The site on this target, a glycosyltransferase subfamily 4-like N-terminal domain-containing protein, is largely helical and mixes acidic and polar side chains with a few hydrophobic ones. A binder has to cover the nonpolar surface while compensating for the water it displaces from nearby carboxylates. The binder here is an antibody Fv, numbered sequentially along each chain. All structures and changes in binding come from computation, not from measurement.

Target: MSLVLFLSAPFESDVQPNLGLASELITRGEKVTFFSSDEFKQPIEEIGADFKAYNKDLDVFGKVKDTGKPKPGLITALLEPMKFIDDIVVQIRGLKFDYAVFSPSYPYANIISQLLGIPQTALGVSN

Starting design: VH: QVQLVQSGAEVKKPGASVKVSCKAFGYTFLSHAIHWVRQAPGQGLEWVGWILPNSGKTNYAQKFQGRVTMTRDTSISTAYMELSRLRSDDTAVYYCARPGPYGFGLGIWGQGTMVTVSS VL: DIQMTQSPSSVSASVGDRVTIACRASESISRALNWYQQRPGKAPQLLIYAASNLQSGVPSRFSGSGSGTDFTLTINSLQPEDFATYYCQQYYSSPYTFGGGTKLEIK

Backbone model:
Amino acid sequence: MSLVLFLSAPFESDVQPNLGLASELITRGEKVTFFSSDEFKQPIEEIGADFKAYNKDLDVFGKVKDTGKPKPGLITALLEPMKFIDDIVVQIRGLKFDYAVFSPSYPYANIISQLLGIPQTALGVSN
Amino acid sequence: QVQLVQSGAEVKKPGASVKVSCKAFGYTFLSHAIHWVRQAPGQGLEWVGWILPNSGKTNYAQKFQGRVTMTRDTSISTAYMELSRLRSDDTAVYYCARPGPYGFGLGIWGQGTMVTVSS
Amino acid sequence: DIQMTQSPSSVSASVGDRVTIACRASESISRALNWYQQRPGKAPQLLIYAASNLQSGVPSRFSGSGSGTDFTLTINSLQPEDFATYYCQQYYSSPYTFGGGTKLEIK
Repeated sequence: MSLVLFLSAPFESDVQPNLGLASELITRGEKVTFFSSDEFKQPIEEIGADFKAYNKDLDVFGKVKDTGKPKPGLITALLEPMKFIDDIVVQIRGLKFDYAVFSPSYPYANIISQLLGIPQTALGVSN
Repeated sequence: QVQLVQSGAEVKKPGASVKVSCKAFGYTFLSHAIHWVRQAPGQGLEWVGWILPNSGKTNYAQKFQGRVTMTRDTSISTAYMELSRLRSDDTAVYYCARPGPYGFGLGIWGQGTMVTVSS
Repeated sequence: DIQMTQSPSSVSASVGDRVTIACRASESISRALNWYQQRPGKAPQLLIYAASNLQSGVPSRFSGSGSGTDFTLTINSLQPEDFATYYCQQYYSSPYTFGGGTKLEIK
């Protein structure tokens, strides 16, 4: 039995293919933790995966277009990737994943793979 | 070829219980939730709940909590919905339904089971 | 519970017309909205999921739009087989409530 981490960008086009793959893995007896945003919680839980939500306050996926707000200062802009990654690490604390599956063009995938100790070239399928 | 086939119509008296079955064909039963949705004659659709066939985990609309029980038998790929303490306003067609291939929306529906509750 | 309000409750239109049906959620549901078609005496059929994605086999004359609280189903070039009742459903939080339905009658 494997424990598999799914990191999907919170768009239907990224979540939909990963739901199919995750469902097949779960049917074969593997356990899946699946990250996305709250609008995908129900489809994710309905395949039997453990849903985790990204921090709503961090816009690393570009879901919120230019709001007209002043951009944060340089220090804040440099910290946003670290806060995003730290949120994921905190939520999966105490779990040991055998591999990860990233949706296409997932932000900071290489850094996340290294920090979590998951091989970057692992055959966690992205297609 | 993917289909859900439900048990036949039922007539019940107030206070009784009814158990409706939903047999799955043409797909891996464990891979998808089974939802239950009802429709009173001439009325709209009402979500009752779902069951995950792989774990047996359930999620019920609060309106039915305490009166509905959803179960399944994985050896015959069949889901069940039991509704107890029936009232006349429980008269409806009861549908089972399954999400589409990737879990968005209810893409596969059973034919419906008419449950009539009358004195 | 999230309430779903459809309008109009019924509409009469001719073959070839463009019909628009509205669905409003009582609180934001992002894009977690489905549309169903139900012909008389039949089970519902999924038309649109995640607000705007056509289910396989659904004609391209159907389209969905919206996010947040306001959603629209549009039928371009209405056909006789489109006579049915249409329901929206939110799946953002349990219970996954349906709208009251919109009955489409072909003149």

At the outset, heavy-chain Phe104 lies against target Glu12, Val15, Gln16, Leu19, Phe40 and Pro43, and heavy-chain His35 hydrogen-bonds to target Glu46. Each mutant is made from and compared with the working design, the best one so far.

## Light-chain N53K/Y91I

Asn53 in CDR-L2 only grazes target Glu12, whereas Tyr91 in CDR-L3 rests on target Pro43. The N53K/Y91I mutant's predicted affinity decreases sharply, and the starting design is retained. No reliable binding pose emerges, so new contacts cannot be assigned. Loss of the aromatic ring against proline is a plausible cause, but the two substitutions are not tested separately.

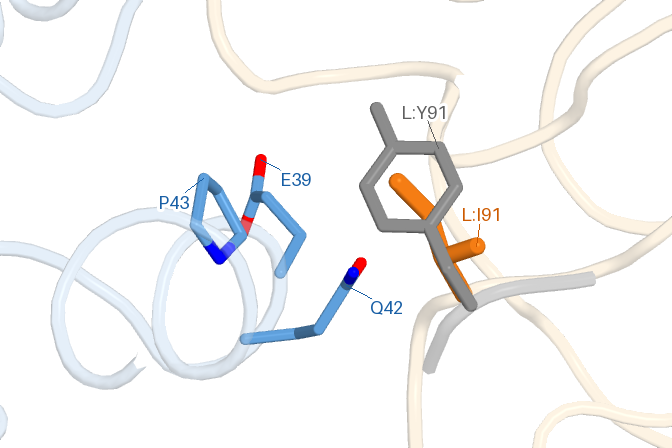
Light-chain Y91I, with the old side chain in gray, the new one in orange, and target Glu39, Gln42 and Pro43 in blue. Here and below, any dashes link polar atoms that lie close in one sampled model; some don't hold up in repeat predictions, and the text doesn't count them.

## Heavy-chain T28Y/S31R

In CDR-H1, Thr28 scarcely reaches target Thr27, and the backbone of Ser31 hydrogen-bonds to target Ser23. With T28Y/S31R, the modelled complex seems more tightly bound, and both substitutions are carried forward. Tyr28 lies against target Thr27. Arg31 keeps the backbone bond and adds a hydrogen bond to the target Gly20 backbone and a salt bridge to target Glu24. The longer side chains probably reach surface that the short ones miss, though neither can be credited alone.

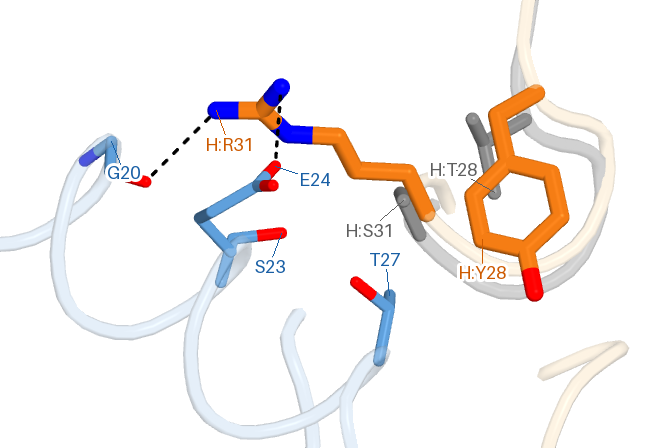
Heavy-chain T28Y/S31R with target Gly20, Ser23, Glu24 and Thr27.

## Heavy-chain P101S

Pro101 in CDR-H3 has no persistent contact with the target. When it becomes serine, predicted binding rises, and P101S joins the working design. Ser101 has no persistent contact either, so contacts do not explain the gain. Removing proline's backbone constraint may help the loop that carries Phe104 to settle.

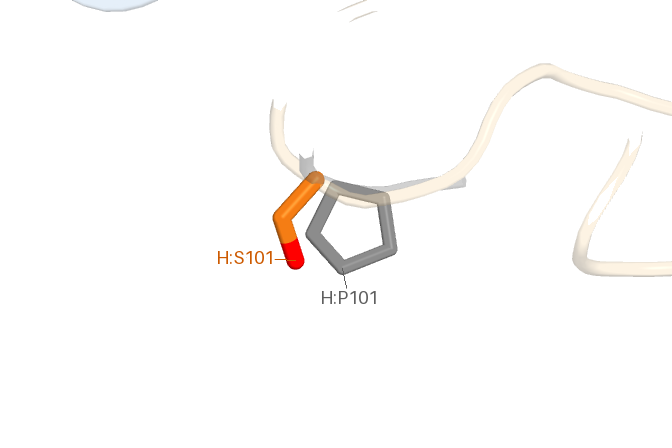
Heavy-chain P101S, with no target residue near enough to be drawn.

## Light-chain Y96R

Tyr96 in CDR-L3 lies against target Gln42 and hydrogen-bonds to both it and target Glu46. Owing to Y96R, the complex is predicted to strengthen, and the substitution is kept. Arg96 forms a salt bridge with target Glu46. Elsewhere, light-chain Arg31 gains contact with target Glu12, while light-chain Tyr49 loses its packing against target Gln16. A positive charge probably compensates the partly covered Glu46 carboxylate better than a hydroxyl does.

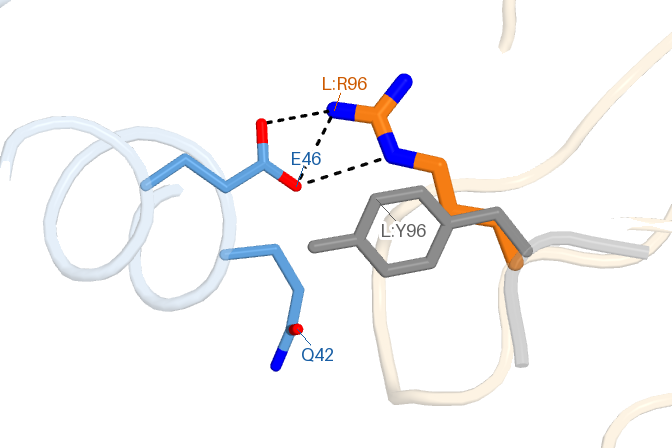
Light-chain Y96R with target Gln42 and Glu46.

## Light-chain S93D

Ser93 in CDR-L3 only brushes target Gln42. After S93D, the computed affinity is about the same, and the working design stands. Asp93 is just as marginal a contact, which suggests that its charge stays in solvent.

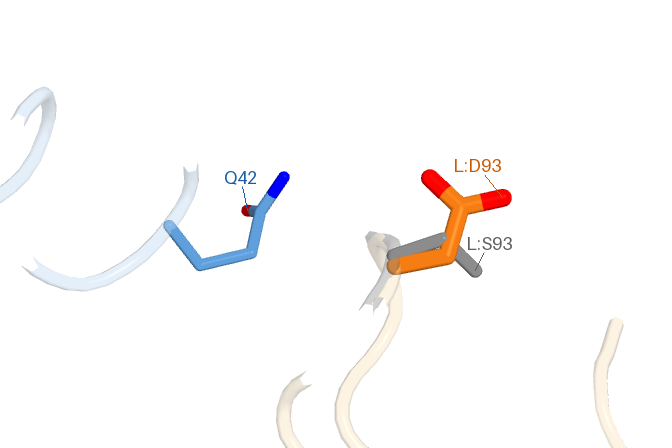
Light-chain S93D with target Gln42.

## Heavy-chain R31L

In the working design, Arg31 contacts target Thr27 and bonds through its backbone to target Ser23, but its salt bridge to target Glu24 is no longer seen. The R31L mutant looks neutral in the prediction, so arginine stays. Leu31 keeps the backbone bond and fits against target Ser23, Glu24 and Thr27. A positive charge appears dispensable here, perhaps because nonpolar contact serves equally well.

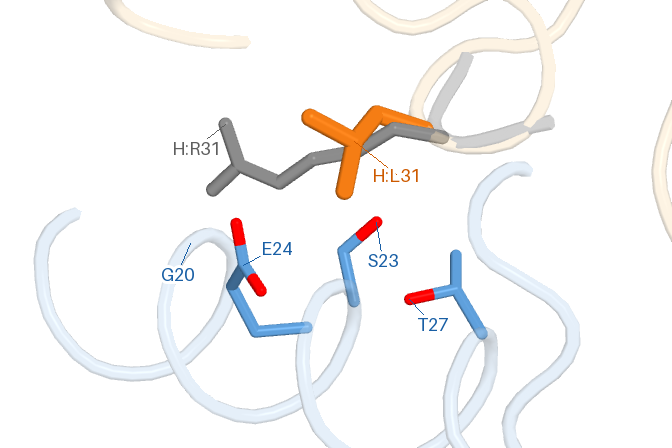
Heavy-chain R31L with target Gly20, Ser23, Glu24 and Thr27.

## Heavy-chain W50Y

Trp50 in CDR-H2 sits against target Glu46. The W50Y mutant's predicted affinity is essentially maintained, and the substitution is not adopted. Tyr50 makes the same contact, so a smaller aromatic ring seems sufficient.

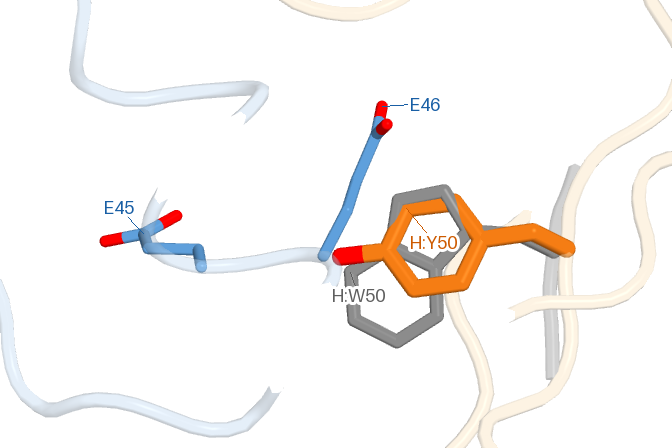
Heavy-chain W50Y with target Glu45 and Glu46.

## Heavy-chain N54Y

Asn54 in CDR-H2 hydrogen-bonds to the backbone of target Ile26. With N54Y, the modelled complex seems about as tightly bound, and asparagine is retained. Tyr54 preserves the bond and adds packing against target Ile26 and Thr27, while heavy-chain Leu52 shifts from target Glu46 to Ile47. That rearrangement may offset the added contact.

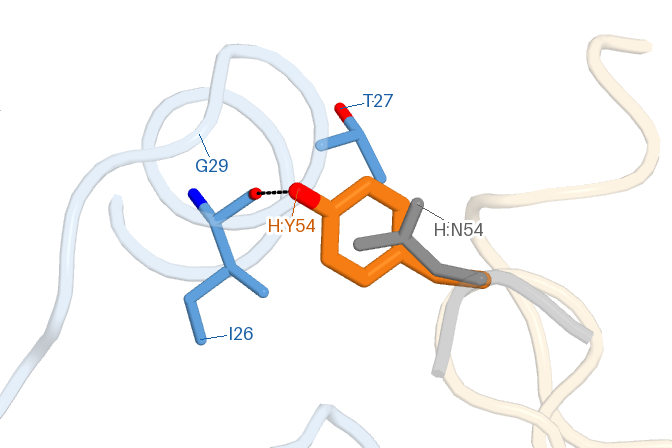
Heavy-chain N54Y with target Ile26, Thr27 and Gly29.

## Light-chain S30Y/Y49H

Ser30 in CDR-L1 touches and hydrogen-bonds to target Glu39, and framework Tyr49 now only skims target Gln16. When S30Y/Y49H is introduced, predicted binding holds roughly steady, and neither substitution is kept. Tyr30 meets target Glu39 without the hydrogen bond, and His49 has no lasting target contact. Light-chain Arg31 trades its packing against target Glu12 for a backbone hydrogen bond to Glu39, and heavy-chain Arg31 loses contact with target Thr27. These changes may cancel, or each may matter little.

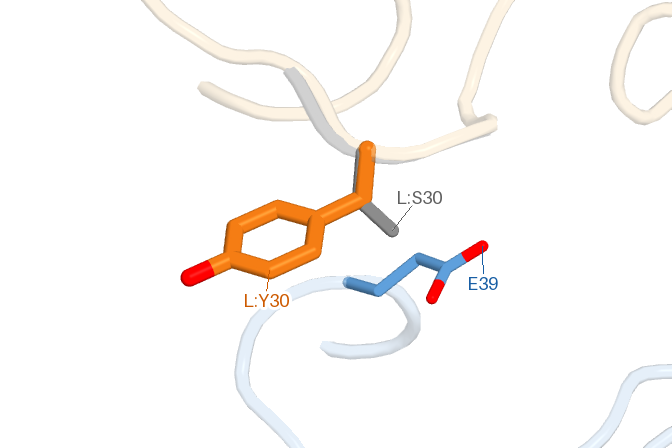
Light-chain S30Y with target Glu39.

## Heavy-chain Y102L

Tyr102 in CDR-H3 rests against target Gln16. Under Y102L, the complex is predicted to remain about as stable as before, and tyrosine stays. Leu102 covers the same residue, suggesting that this contact needs neither the ring nor its hydroxyl.

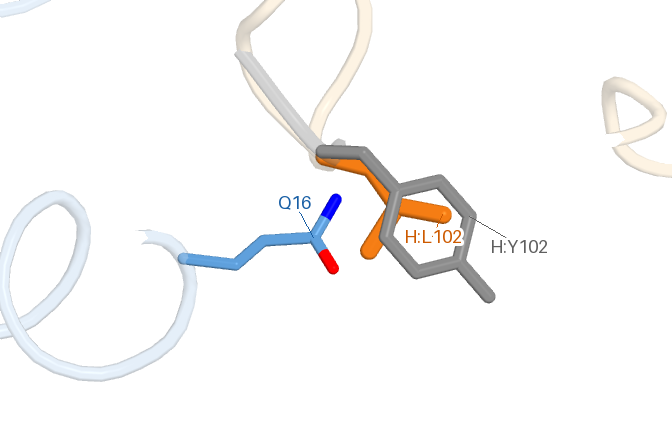
Heavy-chain Y102L with target Gln16.

## Heavy-chain N59D/Y102V

Asn59 in CDR-H2 makes only glancing contact with target Gln42, while Tyr102 covers target Gln16. After N59D/Y102V, the expected affinity is much the same, and the working design is unchanged. Asp59 remains peripheral, Val102 still reaches target Gln16, and heavy-chain Leu52 gains contact with target Ile47. As with leucine, modest nonpolar bulk seems enough at position 102.

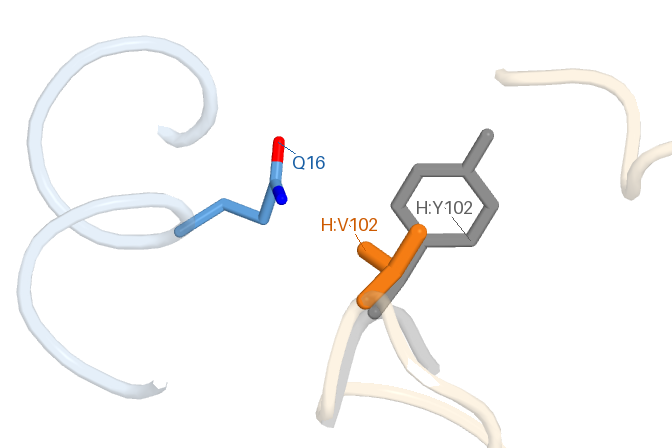
Heavy-chain Y102V with target Gln16.

## Heavy-chain Y28G

Y28G removes the CDR-H1 ring that lies against target Thr27. The mutant looks about even in predicted binding, and Tyr28 is retained. Gly28 makes no stable contact, but heavy-chain Leu30 now meets target Thr27. Either this neighbour compensates, or the ring contributes little to the gain from T28Y/S31R.

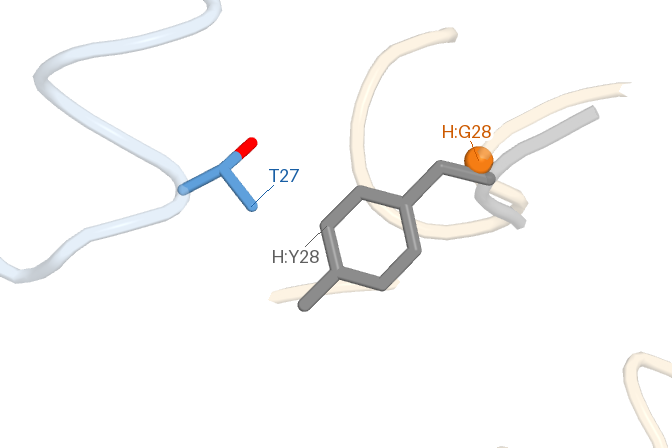
Heavy-chain Y28G with target Thr27.

## Light-chain R31H

Arg31 in CDR-L1 lies along target Glu12 and forms a salt bridge with it. The R31H mutant's computed affinity is largely maintained, and the substitution is not carried forward. His31 loses both interactions and only brushes target Glu39. The salt bridge thus seems to add little, as is common for ion pairs exposed to water.

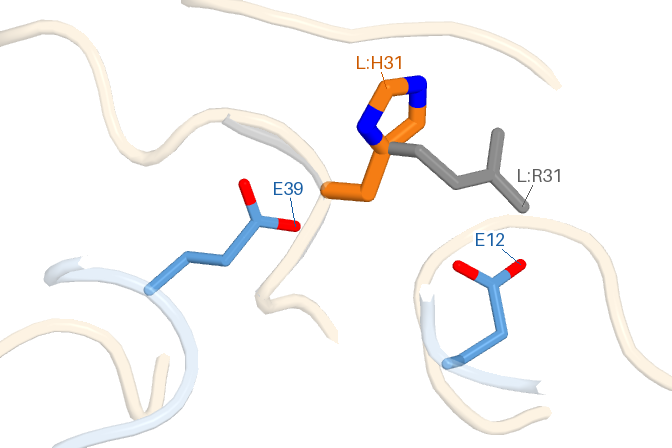
Light-chain R31H with target Glu12 and Glu39.

## Heavy-chain R31K

Arg31 in CDR-H1 has a backbone bond to target Ser23 and a contact with target Thr27. With R31K, the modelled complex seems about as tightly bound, so arginine remains. Lys31 keeps both interactions, presses against target Ser23 and forms a salt bridge with target Glu24. Since arginine, leucine and lysine fare alike, that bridge probably offers little net benefit.

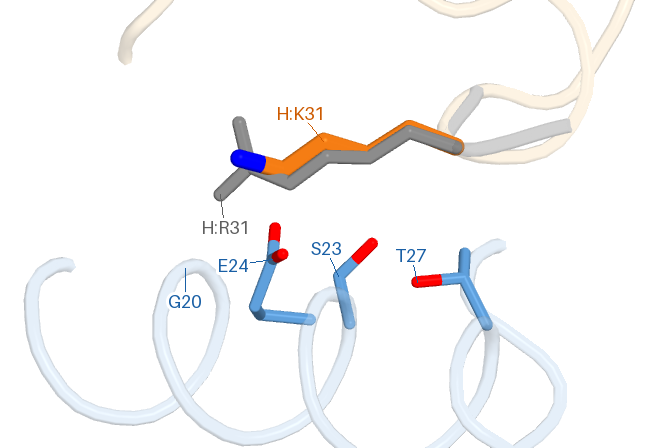
Heavy-chain R31K with target Gly20, Ser23, Glu24 and Thr27.

## Heavy-chain L52I

Leu52 in CDR-H2 flanks target Glu46. When it becomes isoleucine, predicted binding holds about level, and leucine is kept. Ile52 makes the same contact, so the position appears to tolerate either branching pattern.

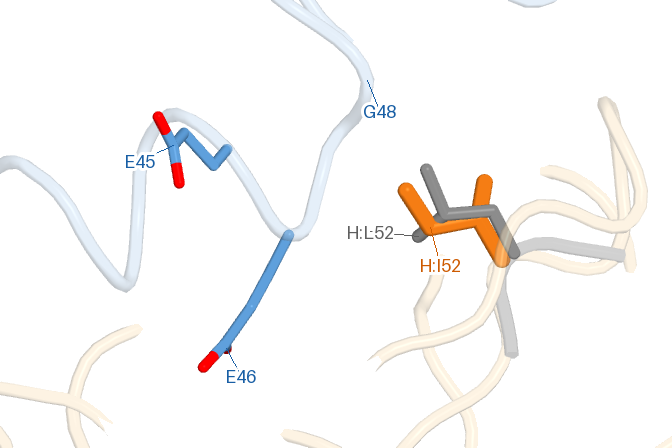
Heavy-chain L52I with target Glu45, Glu46 and Gly48.

## Light-chain N53V

Asn53 in CDR-L2 sits at the fringe of target Glu12. Following N53V, the complex is predicted to stay about as strong as before, and the substitution is not adopted. Val53 remains at the fringe. Heavy-chain Tyr102 gains contact with target Gly20 and light-chain Tyr49 with target Gln16, while light-chain Arg31 loses its packing against target Glu12. This tolerance points toward Y91I as the cause of the predicted loss with N53K/Y91I, although lysine need not behave like valine.

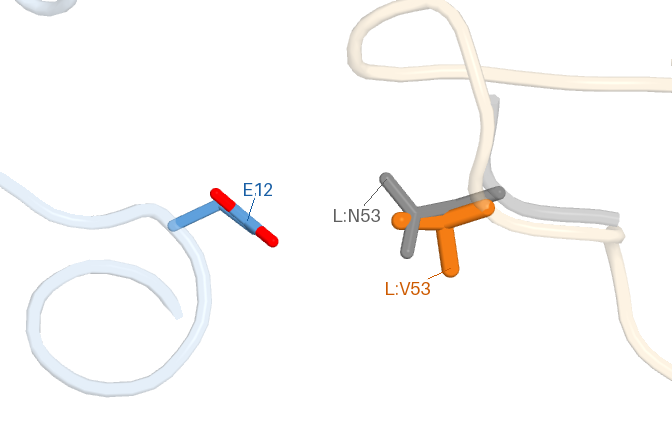
Light-chain N53V with target Glu12.

## The resulting design and the target's preferences

The best design carries heavy-chain T28Y/S31R/P101S and light-chain Y96R. It is predicted to bind far better than the starting design, and its interface is modelled with confidence.

Final design: VH: QVQLVQSGAEVKKPGASVKVSCKAFGYYFLRHAIHWVRQAPGQGLEWVGWILPNSGKTNYAQKFQGRVTMTRDTSISTAYMELSRLRSDDTAVYYCARPGSYGFGLGIWGQGTMVTVSS VL: DIQMTQSPSSVSASVGDRVTIACRASESISRALNWYQQRPGKAPQLLIYAASNLQSGVPSRFSGSGSGTDFTLTINSLQPEDFATYYCQQYYSSPRTFGGGTKLEIK

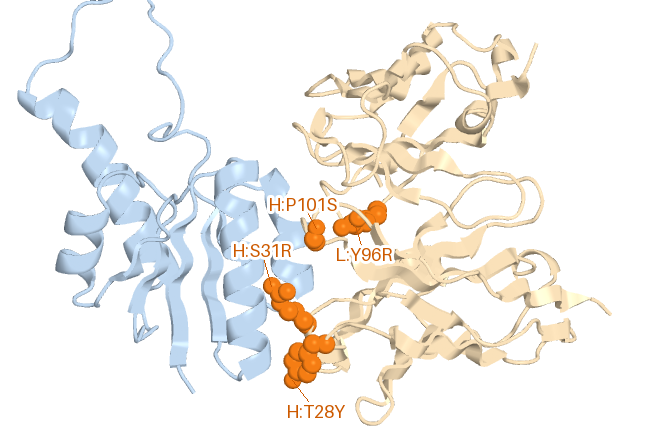
The whole final complex, with the target in pale blue, the binder in pale orange and side chains that differ from the start as orange spheres.

The predictions favor an interface built around two regions. At the hydrophobic patch, heavy-chain Phe104 covers target Leu19, Phe40 and Pro43, and light-chain Tyr91 also meets Pro43. Aromatic residues are the safest choice at both, although Phe104 is never varied and Tyr91 changes only in a double mutant. At target Glu46, the predictions favor arginine over tyrosine at light-chain position 96, alongside a hydrogen bond from heavy-chain His35, an aromatic ring at heavy-chain 50 and a branched aliphatic residue at heavy-chain 52.

Elsewhere in the heavy chain, they favor serine over proline at 101 and the Tyr28/Arg31 pair over the original threonine and serine. Once that pair is in place, leucine or lysine serves equally at 31, or glycine at 28, and position 102 accepts aromatic or aliphatic side chains. The change to avoid is light-chain N53K/Y91I, most plausibly because it removes the ring from target Pro43. Extra packing at the rim, or salt bridges to target Glu12 and Glu24, offer little predicted benefit: on this acidic surface, it matters which carboxylate a positive charge meets.